A glutamate sits in a loop of this YqcC-like domain-containing protein, and both chains of an antibody Fv gather around it. Every structure and binding effect described here is a computed prediction, not a measurement.

The target: MVYRENIASYEQVELALQSLQQEMHRSGHWSELGISVEALASEQPFCLDAMNFSQWLQFVFIPNMQALIDAKQILPSLTKGQGIEPMASEFYKNTTADQAVITVIRQLDDLLQD

The starting antibody: VH: QVQLQESGPGLVKPSETLSLTCTVSGFSILFYAVHWVRQAPGKGLEWLGVIKFGGTPSYNTPFTSRLTISVDTSKNQFSLKLSSVTAADTAVYYCARFDYKGLGHWGQGTLVTVSS VL: EIVLTQSPDFQSVTPKEKVTITCRASQSVSNYLHWYQQKPDQSPKLLIKHATTLESGIPSRFSGSGSGTDFTLTINSLEAEDAATYYCQQTKSKPRTFGQGTKLEIK

Predicted structure:
Amino acid sequence: MVYRENIASYEQVELALQSLQQEMHRSGHWSELGISVEALASEQPFCLDAMNFSQWLQFVFIPNMQALIDAKQILPSLTKGQGIEPMASEFYKNTTADQAVITVIRQLDDLLQD
Amino acid sequence: QVQLQESGPGLVKPSETLSLTCTVSGFSILFYAVHWVRQAPGKGLEWLGVIKFGGTPSYNTPFTSRLTISVDTSKNQFSLKLSSVTAADTAVYYCARFDYKGLGHWGQGTLVTVSS
Amino acid sequence: EIVLTQSPDFQSVTPKEKVTITCRASQSVSNYLHWYQQKPDQSPKLLIKHATTLESGIPSRFSGSGSGTDFTLTINSLEAEDAATYYCQQTKSKPRTFGQGTKLEIK
Repeated sequence: MVYRENIASYEQVELALQSLQQEMHRSGHWSELGISVEALASEQPFCLDAMNFSQWLQFVFIPNMQALIDAKQILPSLTKGQGIEPMASEFYKNTTADQAVITVIRQLDDLLQD
Repeated sequence: QVQLQESGPGLVKPSETLSLTCTVSGFSILFYAVHWVRQAPGKGLEWLGVIKFGGTPSYNTPFTSRLTISVDTSKNQFSLKLSSVTAADTAVYYCARFDYKGLGHWGQGTLVTVSS
Repeated sequence: EIVLTQSPDFQSVTPKEKVTITCRASQSVSNYLHWYQQKPDQSPKLLIKHATTLESGIPSRFSGSGSGTDFTLTINSLEAEDAATYYCQQTKSKPRTFGQGTKLEIK
């Protein structure tokens, strides 16, 4: 049974989300364009049929996590090895700037780990 | 190991509300949509609706006035409520996870009988 | 709403025969068509996703073909364990819809 309390503090997760956004800007993975309502309605994991992984981080993951923090709701827990980092490592494999993004994502996986 | 398990009362009286939960494990509700599907005895599969975390539920047209699907992150649970039930709502109810390109993982199903 | 019509509704088949089940959509679903197998008193099991892609762990005697409105599930060399009801499902449009089912029995 999952406790109603969050294991990681909201402060730690919020700082990691801010770092993620910052590193995505530095690496050129933060889009200045919006995303369609249709793409946001995707039912596939990571919305893979409708957006790339950077767009999923920007338009789905970060906003949804921030909304939970703002509402003081329990954050989702991740099973070890089944978090965000495996997808990040597949998508961001070819640049040094990408490694900084992956590092923050690994931090987020650790903070949200069961 | 991905698991979904439906639970709720097996018997519901006509005109009352049918209430079910789908408890999930082995995956994060952050990443996957869950669908509800039912099957009346001896009949085919009927899609009821879908919800994903952070999204608005979608319902099959005949159910839009009676069906509520929701998610509770604190319990790793999805919920279904169907109001004003009749004998026509007697069915096995399934929850299923939408994987990459289909409903790849299904719960065991739970029979709900609507009877006086 | 997109109606899926399967054919046949029922078929009695002999082991080792080739079996073909069709699914016709009332309007194009592109390749967003999936096939499920359901044995008595069991949950449905995904066989074929996106019209042609075999789900992991499904025997290679199963295959899917088609796009748009006309789709086919094929069982090459039927085995006794394949006795089941088969459903197609489209996920192109909401509401998601299933075909009425095709029941296969072994002679």

HC and LC mark the antibody's heavy and light chains, each numbered sequentially. At the start, target Glu43 forms salt bridges with LC Lys94 and LC Arg96, hydrogen-bonds to HC His35, and lies against HC Ala33, Val50 and Phe98. Elsewhere, HC Phe31 and Phe53 meet largely nonpolar patches. Each variant is built on the best design so far and compared with it.

HC Ala33Arg replaces a small side chain resting against target Glu43. The variant ranks lower, and no reliable model of the complex emerges. Arginine would complement the glutamate's charge, but it is probably too large for a space that holds a methyl group.

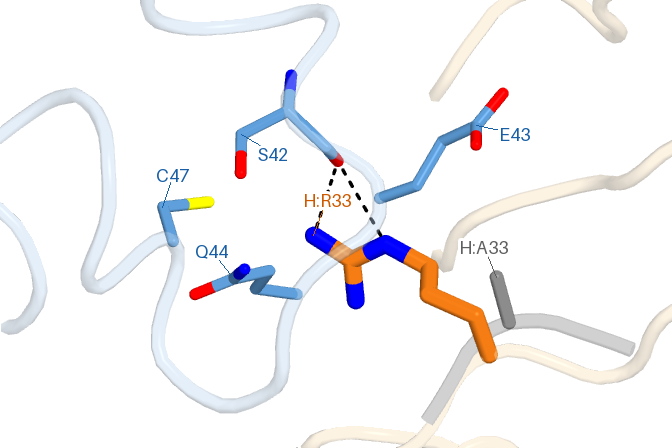
HC Ala33Arg near target Glu43 and Gln44, with the old side chain gray, the new one orange and target residues blue. Each close-up shows one of several predicted models, with close polar atoms joined by dashes; the text goes by what most predictions agree on, which may be fewer bonds.

HC Gly26Arg + Ser28Tyr changes the edge of the site, where the glycine grazes target Gln82 and the serine brushes target Ser77 and Leu78. The pair is computed to be unfavorable, and its binding geometry is uncertain. Added bulk or the loss of glycine's flexibility could be responsible.

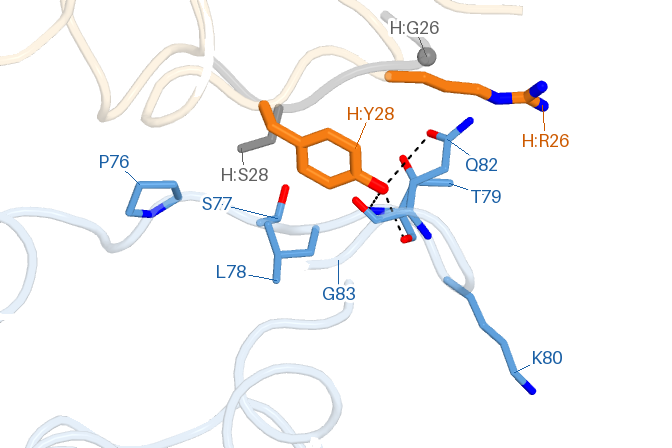
HC Gly26Arg + Ser28Tyr beside target Ser77, Leu78 and Gln82.

HC Gly55Gln adds a side chain at a CDR-H2 position with no lasting target contact. The modelled interaction gets stronger, and the swap is kept. The glutamine lies against target Ala41 and hydrogen-bonds to the backbone of target Leu40 and Ser42, while HC Lys52 trades its bond to the target backbone at Leu40 for one at Gln44. The amide likely helps by giving the loop's exposed backbone another partner.

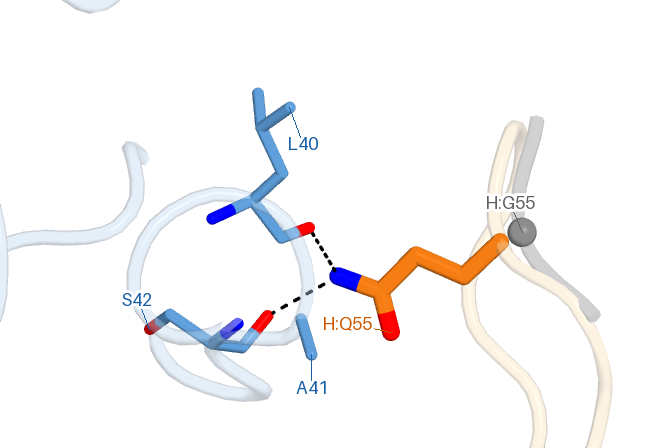
HC Gly55Gln with target Leu40, Ala41 and Ser42.

HC Gln55Ile exchanges that backbone-bonding amide for a branched hydrocarbon. This is predicted to destabilize the complex. Isoleucine only skims target Leu40 and Ala41, and the hydrogen bonds vanish, suggesting that the position needs polar groups more than bulk.

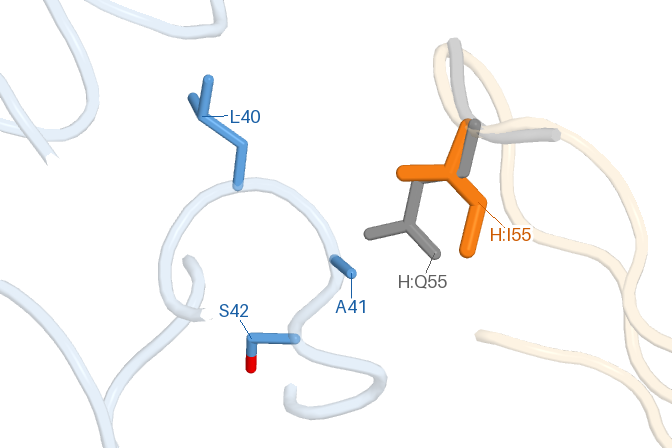
HC Gln55Ile with target Leu40, Ala41 and Ser42.

HC Val34Gly removes a CDR-H1 side chain that has no consistent contact with the target. The variant ranks far higher and becomes the best design so far. Glycine makes no steady contact either, although a backbone hydrogen bond appears between framework residue HC Thr73 and target Ser77. The loop may settle differently, but the contacts do not explain so large a gain.

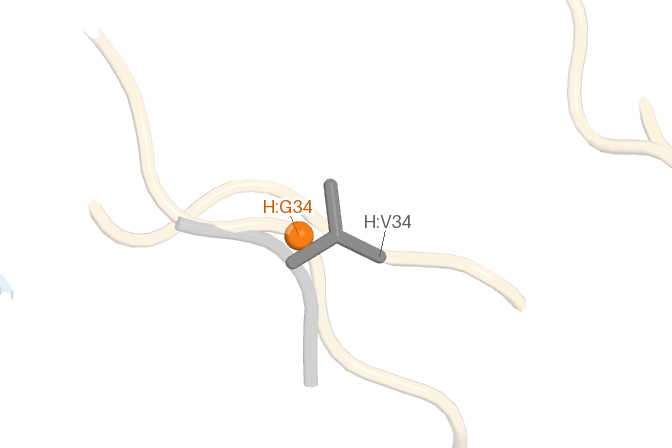
HC Val34Gly, with no target residue close enough to show.

HC Tyr100Asn + LC Arg96Tyr alters both chains. The HC tyrosine touches target Pro45 and Leu48 and bonds through its backbone to target Gln44, while the LC arginine pairs with target Glu43. The combination is predicted to stabilize the complex, and both swaps carry forward. HC Asn100 keeps the backbone bond without the ring's packing, and LC Tyr96 hydrogen-bonds to target Glu43. With LC Lys94 still supplying a charge, a neutral donor may suffice, though neither swap can be credited separately.

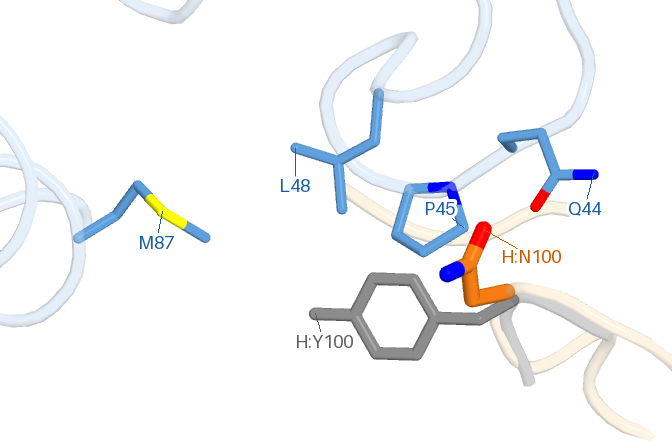
HC Tyr100Asn near target Gln44, Pro45 and Leu48.

HC Lys52Trp + Gln55Leu replaces two residues that together hydrogen-bond to the target backbone at Leu40, Ala41, Ser42 and Gln44. The result is computed to be strongly unfavorable, and the antibody cannot be placed with confidence. These hydrophobic side chains probably cannot reproduce the polar network, and tryptophan may also crowd the loop.

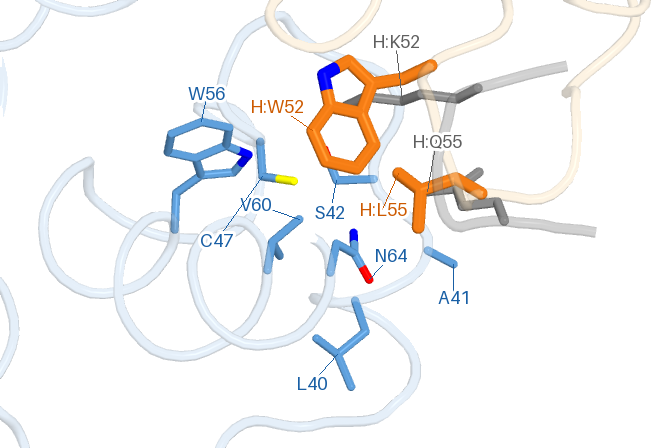
HC Lys52Trp + Gln55Leu around target Leu40, Ala41 and Ser42.

HC Phe53Pro takes away a ring that leans on target Asn64 and Leu68. The modelled interaction gets weaker. Proline holds no contact with that helix, so lost packing is the likely cost, perhaps along with a constrained CDR-H2 backbone.

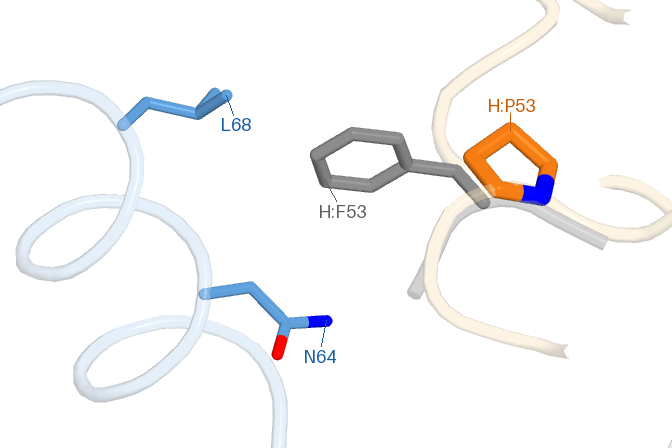
HC Phe53Pro opposite target Asn64 and Leu68.

HC Lys101Tyr changes a CDR-H3 residue that only just reaches target Gln44. The ranking is essentially unchanged, and the swap is not kept. Tyrosine lies against target Gln44 and bonds to it through its own backbone, but extra contacts need not add up to a predicted gain.

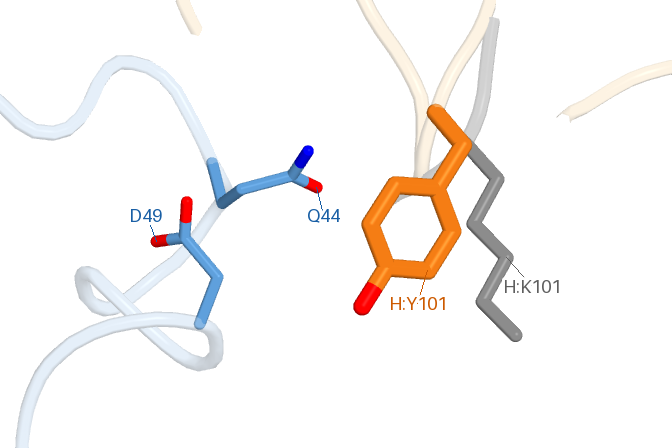
HC Lys101Tyr beside target Gln44 and Asp49.

HC Phe31Trp + Asp99Glu enlarges two side chains. The phenylalanine occupies a pocket of target Phe46, Trp56, Leu78, Gly83 and Ile84, and the aspartate lightly touches target Pro45. This variant ranks lower. Tryptophan keeps the pocket contacts, reaches target Phe61 and bonds to the backbone of target Gln82, while the glutamate grazes target Gln44. The contacts offer no clear cause, and either swap could be at fault.

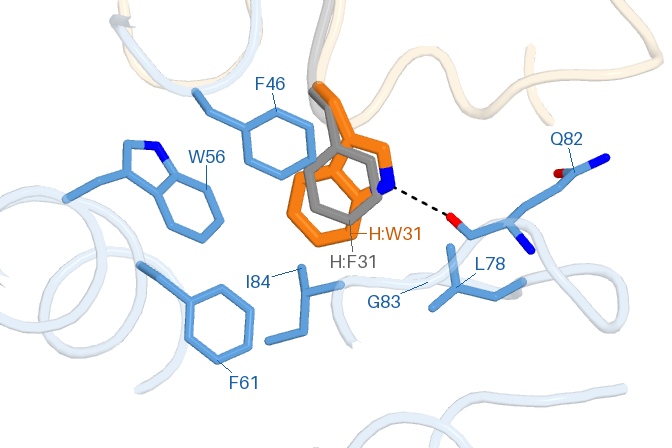
HC Phe31Trp among target Phe46, Trp56, Phe61, Leu78 and Ile84.

HC Thr56Pro alters a CDR-H2 position that does not engage the target. It is computed to be neutral, so threonine stays. Proline makes no lasting contact either, and the loop apparently tolerates its rigidity here.

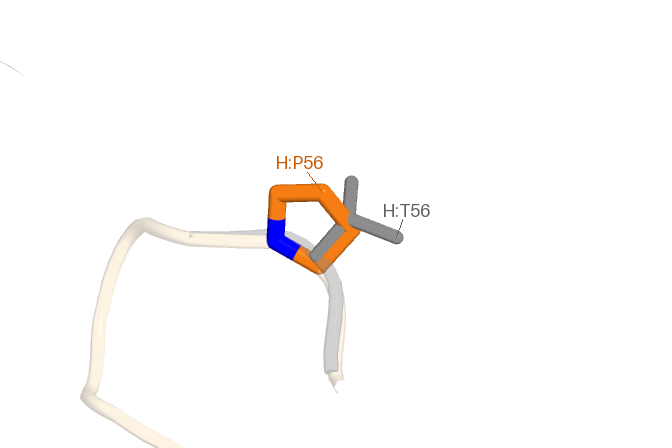
HC Thr56Pro, with no target residue near enough to draw.

HC Tyr32Ser shrinks an aromatic residue lying against target Pro45. The modelled interaction gets much weaker. Serine still touches the proline, and HC Phe27 and Leu30 gain contacts, but HC Lys52 and Gln55 lose their bonds to the target backbone at Gln44 and Ala41, respectively. Aromatic rings pair well with proline, and this one may also hold the target loop in line with CDR-H2.

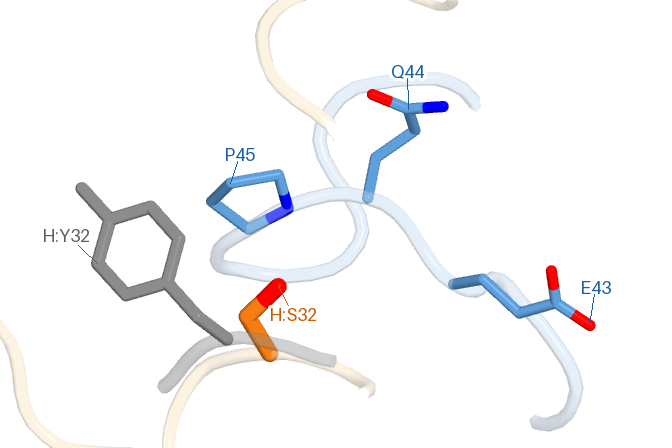
HC Tyr32Ser with target Glu43, Gln44 and Pro45.

HC Val50Lys puts a positive charge where valine flanks target Glu43. The swap is predicted to destabilize the complex, even though lysine forms a salt bridge with the glutamate. Burying a long, charged side chain near an acid already paired with LC Lys94 probably costs more than the bridge returns.

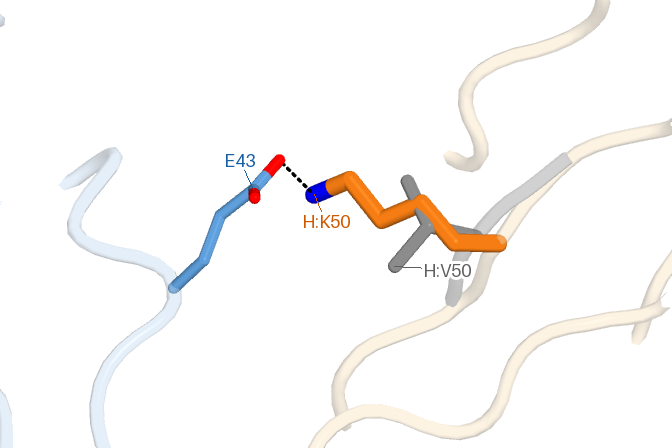
HC Val50Lys next to target Glu43.

HC Val50Glu gives the same neighbor of target Glu43 a negative charge. It ranks far lower and yields no trustworthy structure. Repulsion between the acids likely adds to the cost of burial, so compact, neutral valine fares better than either charge.

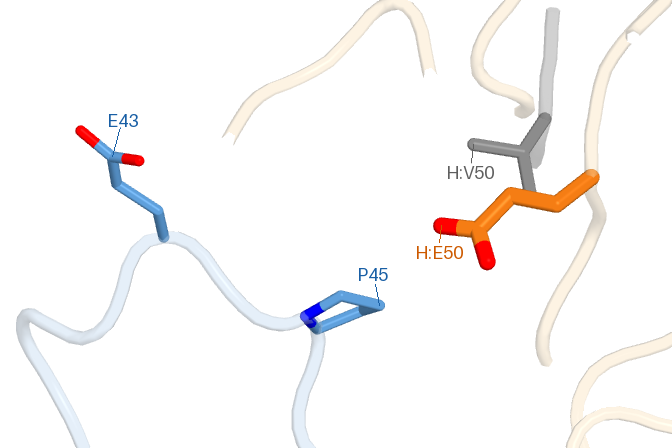
HC Val50Glu near target Glu43 and Pro45.

HC Lys101Tyr + Gly102Thr revisits the lysine that grazes target Gln44 and also changes a glycine with no steady contact. The pair is computed to be favorable and joins the best design so far. Tyrosine engages target Gln44 as before, but now also touches and hydrogen-bonds to target Asp49. Since tyrosine alone was neutral, the threonine appears to make the difference, perhaps by shaping CDR-H3, as it has no lasting target contact itself.

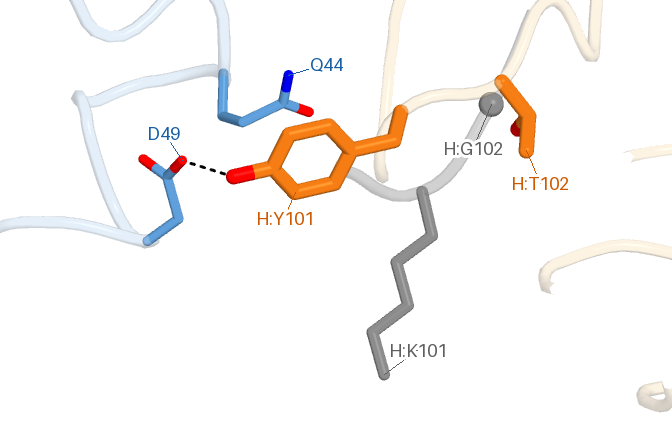
HC Lys101Tyr + Gly102Thr beside target Gln44 and Asp49.

HC Gly26Ser + Phe27Lys changes two residues in glancing contact with target Gln82. It is predicted to destabilize the complex severely. Lysine reaches target Ser77, Leu78 and Thr79, but HC Thr73 loses its backbone bond to target Ser77, and HC Ala33 leaves target Glu43. The phenylalanine may brace CDR-H1 from within, although the glycine swap could also contribute.

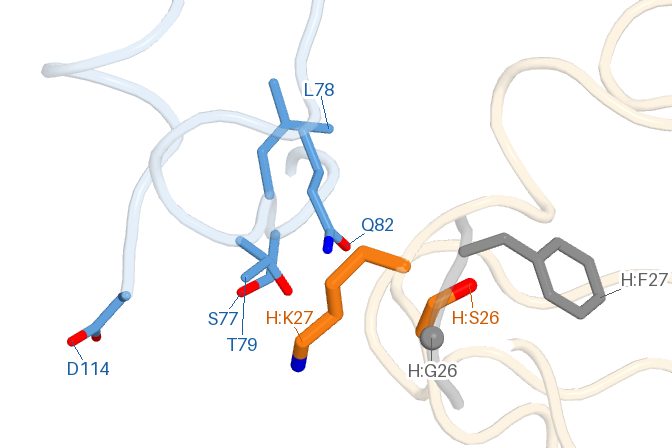
HC Gly26Ser + Phe27Lys near target Ser77, Leu78, Thr79 and Gln82, with the old antibody overlaid on the new pose.

HC Phe98Asn replaces a ring bordering target Glu43 with a small amide. The variant ranks lower. Asparagine hydrogen-bonds to the glutamate and some neighbors gain contacts, but HC Ala33 and Asp99 lose their packing, and the backbone of HC Asn100 releases target Gln44. The ring's shape seems to be worth more than another polar partner.

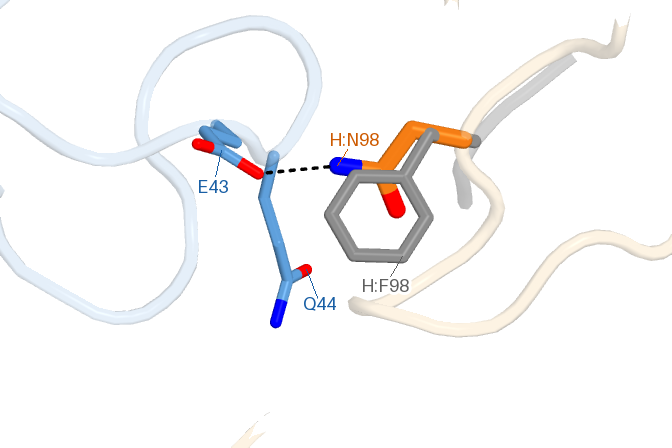
HC Phe98Asn with target Glu43 and Gln44.

The best design overall carries HC Val34Gly + Gly55Gln + Tyr100Asn + Lys101Tyr + Gly102Thr + LC Arg96Tyr. It ranks far higher than the start, and its interface is predicted with confidence.

Its sequence: VH: QVQLQESGPGLVKPSETLSLTCTVSGFSILFYAGHWVRQAPGKGLEWLGVIKFGQTPSYNTPFTSRLTISVDTSKNQFSLKLSSVTAADTAVYYCARFDNYTLGHWGQGTLVTVSS VL: EIVLTQSPDFQSVTPKEKVTITCRASQSVSNYLHWYQQKPDQSPKLLIKHATTLESGIPSRFSGSGSGTDFTLTINSLEAEDAATYYCQQTKSKPYTFGQGTKLEIK

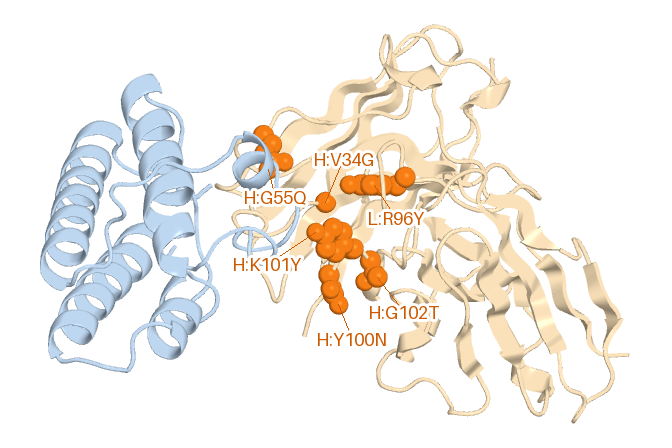
The whole final complex, with the target pale blue, the antibody pale orange and side chains that differ from the start as orange spheres.

So what does this target want? Around target Glu43, the predictions favor nonpolar walls, with small HC Ala33, compact HC Val50 and aromatic HC Phe98, plus a charge from LC Lys94 and a hydrogen bond from LC Tyr96. The target backbone from Leu40 to Gln44 suits long polar donors at HC 52 and 55. Aromatic residues cover much of the rest: HC Phe31 in the hydrophobic pocket, HC Tyr32 on target Pro45, HC Phe53 on the helix, and HC Tyr101 at target Gln44 and Asp49.

The predictions also favor glycine at HC 34 and threonine at HC 102 alongside that tyrosine, probably for loop shape. They argue against crowding target Glu43 with more charges of either sign, replacing the CDR-H2 donors with hydrophobic residues, and giving up the rings at HC 32, 53 or 98.